User: The site on this YopX protein domain-containing protein is mostly β-strand, with nonpolar side chains lying among charged and polar ones. How can a minibinder cover the greasy parts while satisfying their polar neighbours?

Target: MTIQDIIGEFQIIGSNQDESDNTYKGTLSLTLDANNRIIAKWLINKSQQQLGTGFFKDNILVINFNYQGYENTIYKGVVVYRCISKDILDGFWSEELGNPLFLGDERCFRIKEKELIN

Starting binder: MSGEERAENERLLAEAAEALQNNAAIARFAKDARRRVKDPERLHRLMRVFFEELDARGDDGDERGPQ

Predicted complex (target, then binder):
Amino acid sequence: MTIQDIIGEFQIIGSNQDESDNTYKGTLSLTLDANNRIIAKWLINKSQQQLGTGFFKDNILVINFNYQGYENTIYKGVVVYRCISKDILDGFWSEELGNPLFLGDERCFRIKEKELIN
Amino acid sequence: MSGEERAENERLLAEAAEALQNNAAIARFAKDARRRVKDPERLHRLMRVFFEELDARGDDGDERGPQ
């Protein structure tokens, strides 16, 4: 599997670094910049945006992500996905200051574009 | 399709329906389906249908990160 195989749009389902079992959902966009760095963009619950950059090696995708929180503070974390296939990613994540006793999890399922005609 | 495969598909669909009624079960269902459905194409199709049903309900979820 190559870096080109994992580029695209995915629906995501995940849970946070806590015991609540509450679920979040949204989308993940994976693209490449001019230097073949992976650019990740999440839209969660139709409103929260998160951004990241990462790399791909041996079917493992690692992304450093960030988002803007209270008082324009940038919050940061890392997510690691195992690429089960080009269509399915299975990941876990943690924020830098999150509770290390828990990991978030996140599963991603590729959105395939419908053909317009043929 | 074998009778065993059909029975497993029926069990998965019943579990999906239950997860659609319980926000705490949604992530668990996705995790269980990933473990139980070995064929990635079958799993992907199942989860696409599940997402369509989630969207039809119009329920909001949590944000990712600290609450």

Advisor: Comparing variants offers clues. All structures and effects here are computed rather than measured, each effect resting on how a structure prediction model rates the interface. Each step mutates the incumbent, the best binder so far, and is compared with it.

User: Binder I26, in helix 2, rests against target I13 and T23. What does I26→N do?

Advisor: It is predicted to weaken binding. No reliable pose emerges, but a polar amide probably suits target I13 less well than a hydrocarbon does.

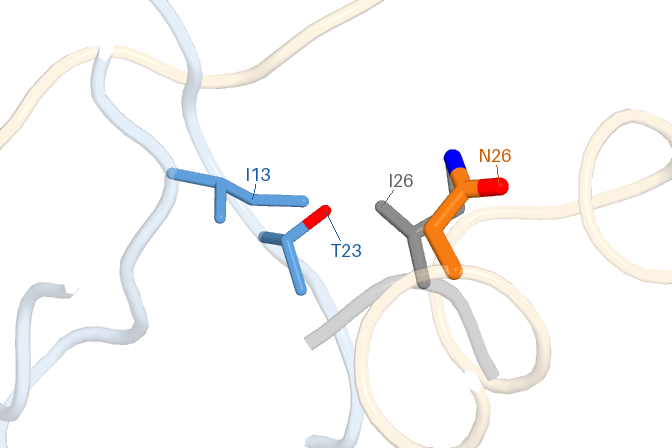
I26→N beside target I13 and T23, with the old side chain gray, the new one orange and target residues blue. Only one of the repeated predictions is pictured each time, with dashes for its possible hydrogen bonds; the text counts only contacts that most of the models share.

User: What about R64→Y? This loop arginine lies against target Y24, W42, I44 and W93, hydrogen-bonds to Q48 and Q50, and forms a salt bridge with E106.

Advisor: The variant scores below the incumbent and cannot be placed confidently. Tyrosine presumably cannot match arginine's combination of flexible reach and positive charge.

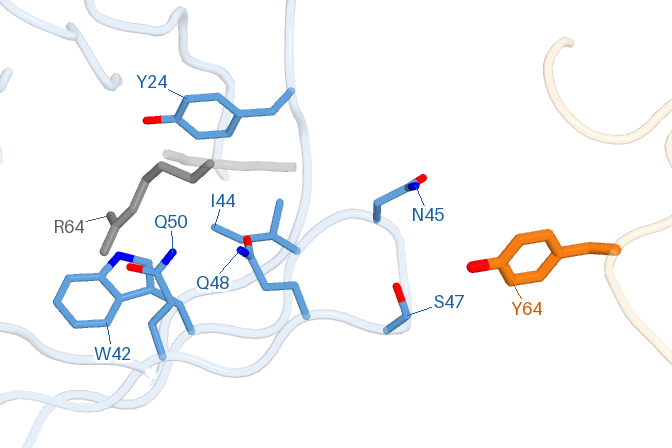
R64→Y, overlaid on the earlier pose, among target Y24, W42, I44, Q48 and Q50.

User: And P40→V with D60→S? The helix 3 proline grazes target S85 and I88, and the loop aspartate grazes N45.

Advisor: A large predicted loss follows, with no dependable pose. Such faint contacts don't explain it.

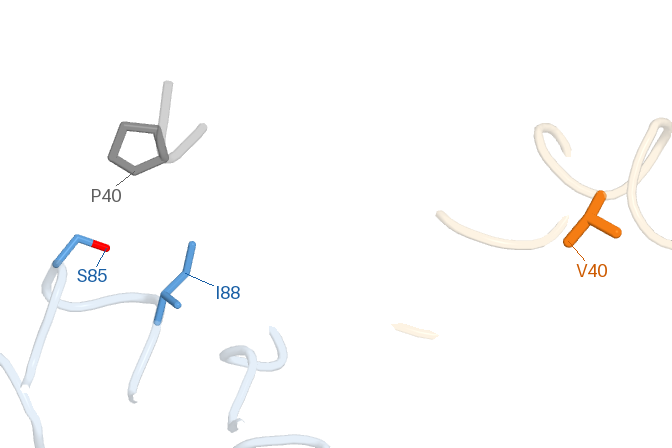
P40→V, overlaid on the earlier pose, near target S85 and I88.

User: In helix 2, A24 brushes target D21, while K31 lies against the similarly charged target R107. How do A24→L and K31→D fare?

Advisor: Together they are predicted to weaken binding. An acid near R107 looks attractive on paper, but the placement is uncertain and neither mutation can be blamed alone.

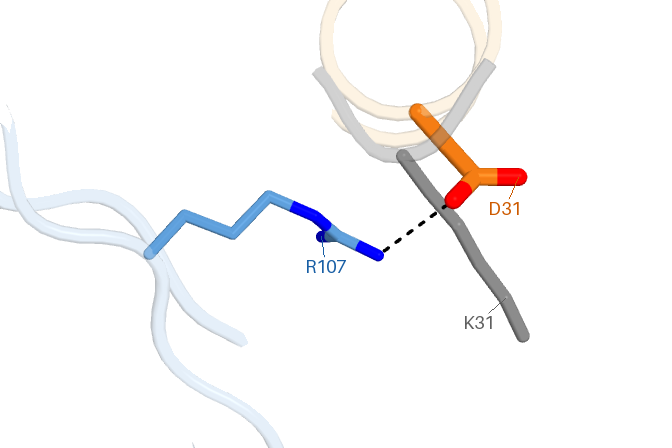
K31→D beside target R107.

User: Suppose I26→V, next to target I13 and T23, comes with M47→L, where helix 3 meets target F109?

Advisor: The modelled interaction gets weaker, leaving no trustworthy pose. Both replacements remain nonpolar, so reach or shape may matter at one or both positions.

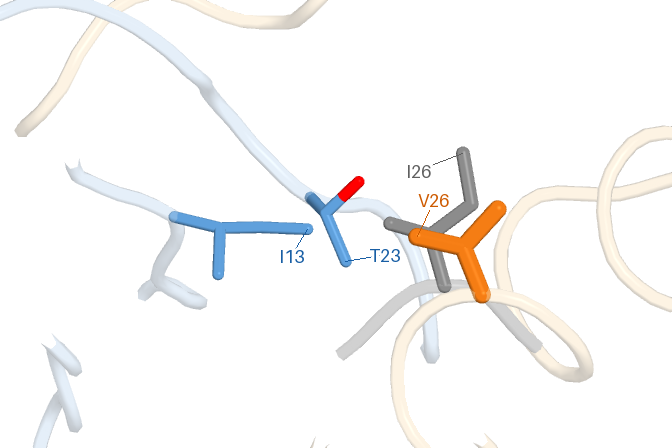
I26→V beside target I13 and T23.

User: What of M47→W with Q67→T? The methionine contacts target F109, and the terminal glutamine hardly reaches target N16.

Advisor: This pair is predicted to bind more weakly. Its geometry is unresolved; tryptophan may be too bulky, though its effect isn't isolated.

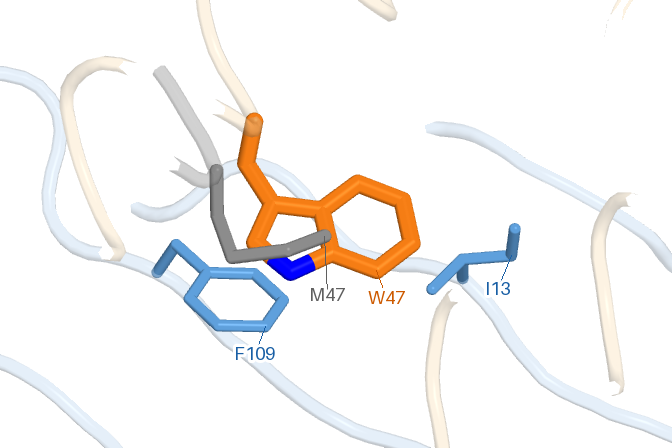
M47→W near target I13 and F109.

User: H44 in helix 3 nestles among target D87, I88, F109 and K112, and hydrogen-bonds to the R110 backbone. What happens with H44→A?

Advisor: It brings a predicted loss and no settled pose. A methyl group cannot make that hydrogen bond and probably leaves the space underfilled.

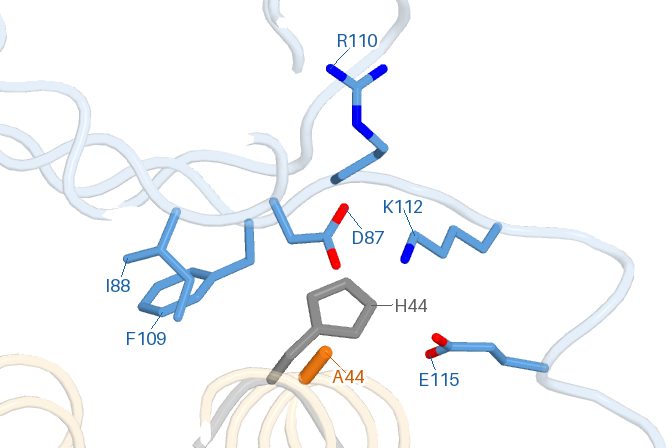
H44→A among target D87, I88, F109, R110 and K112.

User: How about N23→M together with R64→Y? The helix 2 asparagine bonds through its backbone to target T23, and the arginine has its network around target W42, Q50 and E106.

Advisor: The combination scores far below the incumbent, which is still the starting design, and lacks a reliable pose. The drop exceeds that for R64→Y alone, suggesting that N23→M adds a cost, though a backbone contact doesn't explain why.

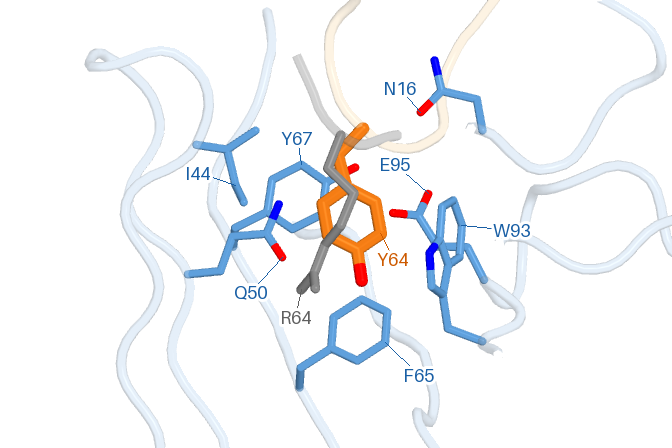
R64→Y near target I44, Q50, F65, Y67 and W93.

User: Take A30→V and D62→L. The helix 2 alanine skims target I13 and R107; the loop aspartate hydrogen-bonds to target N22 and pairs backbones with T23.

Advisor: These are predicted to strengthen binding, and both are carried forward. V30 now meets target I13 and F109, L62 lies along target N22, T23 and Y24, and binder N23 gains a hydrogen bond to the target T23 backbone. Added nonpolar burial is a plausible reason, from either mutation or both.

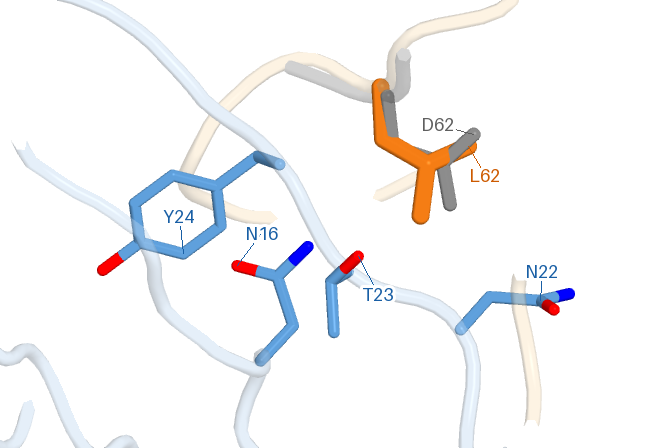
D62→L beside target N16, N22, T23 and Y24.

User: With V30 against target I13 and F109, and the backbone of loop residue G65 bonded to target N16, what do V30→I and G65→T do?

Advisor: The modelled interaction gets much weaker, and the binder's position becomes uncertain. Isoleucine might overfill its space, or threonine might disfavor a loop shape that glycine allows.

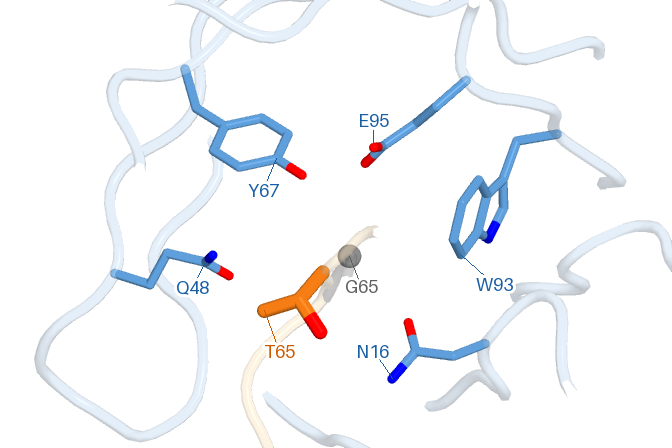
G65→T near target N16, Q48, Y67, W93 and E95.

User: What about H44→E, given that the histidine still touches target D87, I88, F109 and K112 and bonds to the R110 backbone?

Advisor: That is a predicted loss. Glutamate forms a salt bridge with target K112 but gives up the other contacts. Taken with the alanine result, this suggests that histidine's fit and hydrogen bond matter more than an added charge pair.

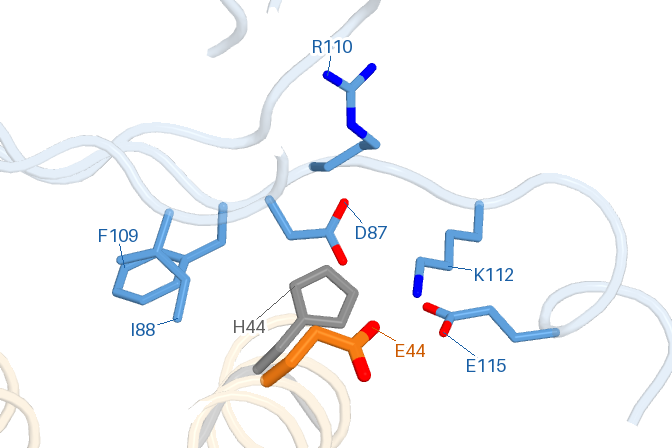
H44→E among target D87, I88, F109, R110 and K112.

User: In helix 3, L43 leans on target I88 and M47 on target F109. How does L43→M with M47→I compare?

Advisor: It is predicted to bind far more weakly, without a credible pose. Hydrophobicity alone seems insufficient; altered branching may spoil the fit at either position.

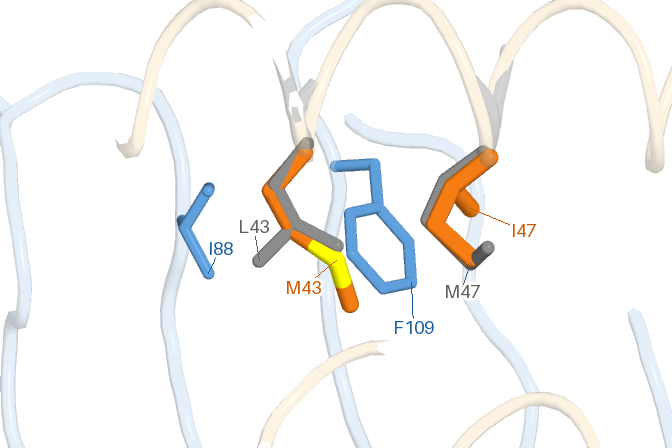
L43→M and M47→I beside target I88 and F109.

User: And P40→I with L43→V? The proline only brushes target S85 and I88, while the leucine sits against I88.

Advisor: The predicted loss is large, and no clear placement results. Both variants replacing P40 fare badly, perhaps because proline helps start helix 3, but each carries another mutation, and valine may simply fall short of target I88.

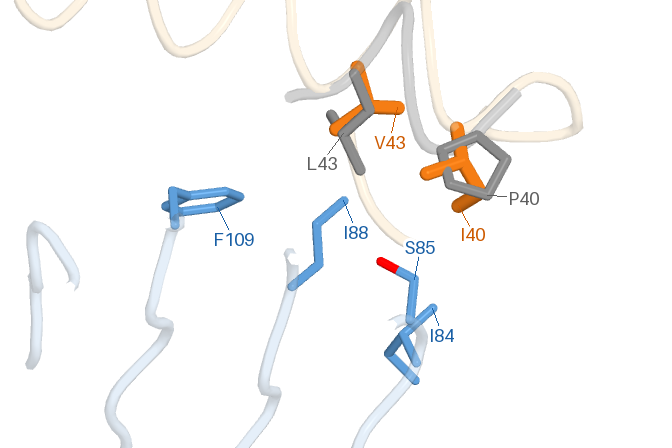
P40→I and L43→V, overlaid on the earlier pose, near target I84, S85, I88 and F109.

User: R34 in helix 2 touches target I84 and forms a salt bridge with D90; R48 in helix 3 currently pairs with target E115. What follows from R34→V and R48→E?

Advisor: A predicted gain, making this the incumbent. Both salt bridges go: V34 only skims target I84, D90, R107 and F109, and E48 scarcely reaches target K112. Those contacts don't explain the gain. Binder N23 and A27 do add contacts with target T23, so helix 2 may settle better, and less positive charge near target R107 and K112 might help.

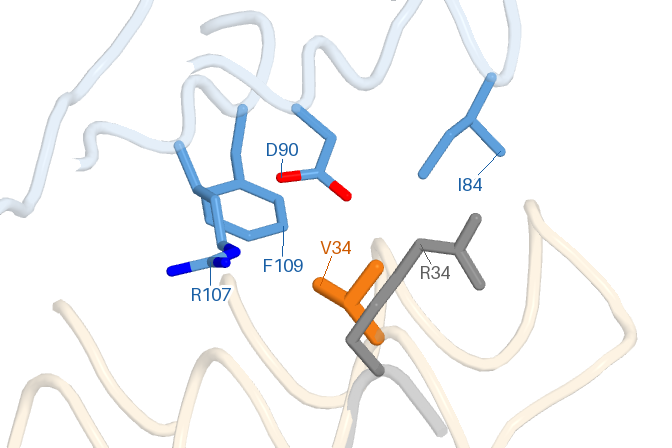
R34→V near target I84, D90, R107 and F109.

User: Loop residue G61 hydrogen-bonds through its backbone to target N45. What does G61→L do?

Advisor: It scores above the incumbent and takes its place. Leucine keeps that bond and spreads over target T23, Y24 and K25, probably burying surface that glycine leaves open. Binder V34 also closes onto target R107 and F109, and binder L62 pairs backbones with target T23, although binder N23 and A27 lose some contact there.

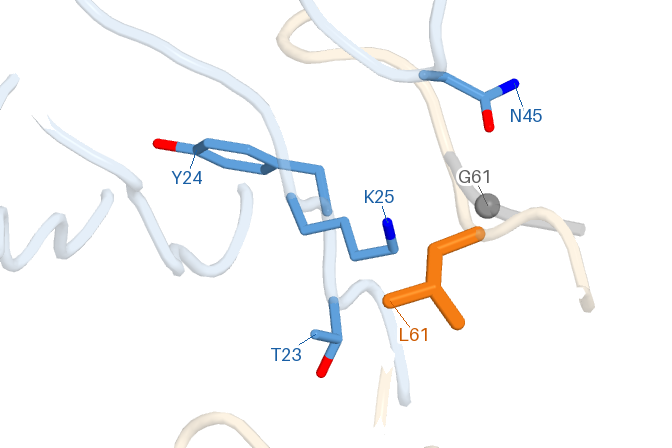
G61→L beside target T23, Y24, K25 and N45.

User: What about the loop mutations D39→S and G65→R? The aspartate has no lasting target contact, and the glycine's backbone bonds to target N16.

Advisor: They are predicted to weaken binding greatly. R65 loses that bond and merely grazes target N16, Y24, I44, Q50 and E95. Binder L61 loses its packing, even as binder N23 and A27 regain contacts with target T23. As with threonine, a side chain at 65 may distort the loop, though neither step isolates it.

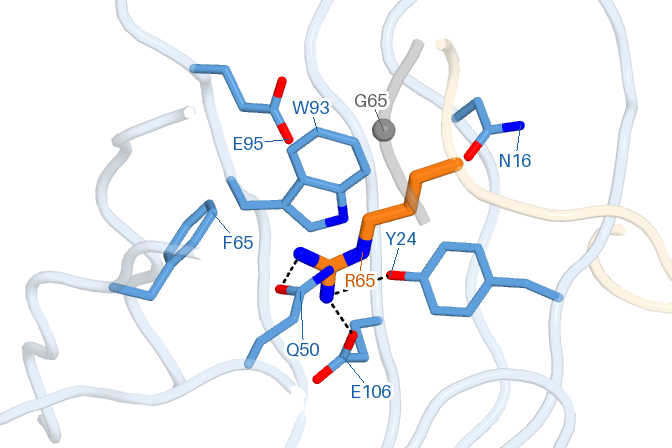
G65→R near target N16, Y24, Q50, W93 and E95.

User: Which design ranks highest overall?

Advisor: The one carrying A30→V, R34→V, R48→E, G61→L and D62→L, which is predicted to bind far more tightly than the start and has a confidently modelled interface.

Its sequence: MSGEERAENERLLAEAAEALQNNAAIARFVKDAVRRVKDPERLHRLMEVFFEELDARGDDLLERGPQ

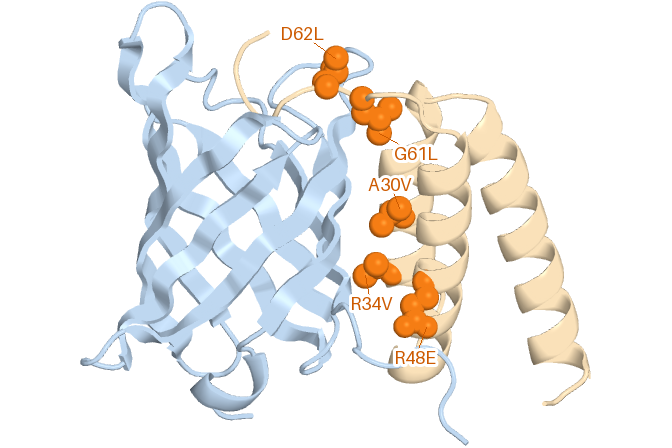
The whole final complex, with the target pale blue, the binder pale orange and side chains that differ from the start as orange spheres.

User: So what does this target want from a binder?

Advisor: The predictions favor closely fitted nonpolar side chains over target I13, I88 and F109, supplied by binder I26, V30, V34, L43, M47 and F51. Beside them, binder H44 combines packing with a hydrogen bond to the target backbone.

In the binder's tail, they favor leucine at 61, and possibly 62, along target N22 to K25. Arginine suits binder position 64, lying against the target's aromatic rings while reaching Q50 and E106, and glycine appears the safest choice at 65.

They disfavor asparagine at binder position 26, alanine or glutamate at 44, and tyrosine at 64. Paired mutations also caution, less directly, against replacing binder P40, L43 or M47. Overall, the predictions favor snug packing and preserved backbone hydrogen bonds over simply adding bulk or salt bridges.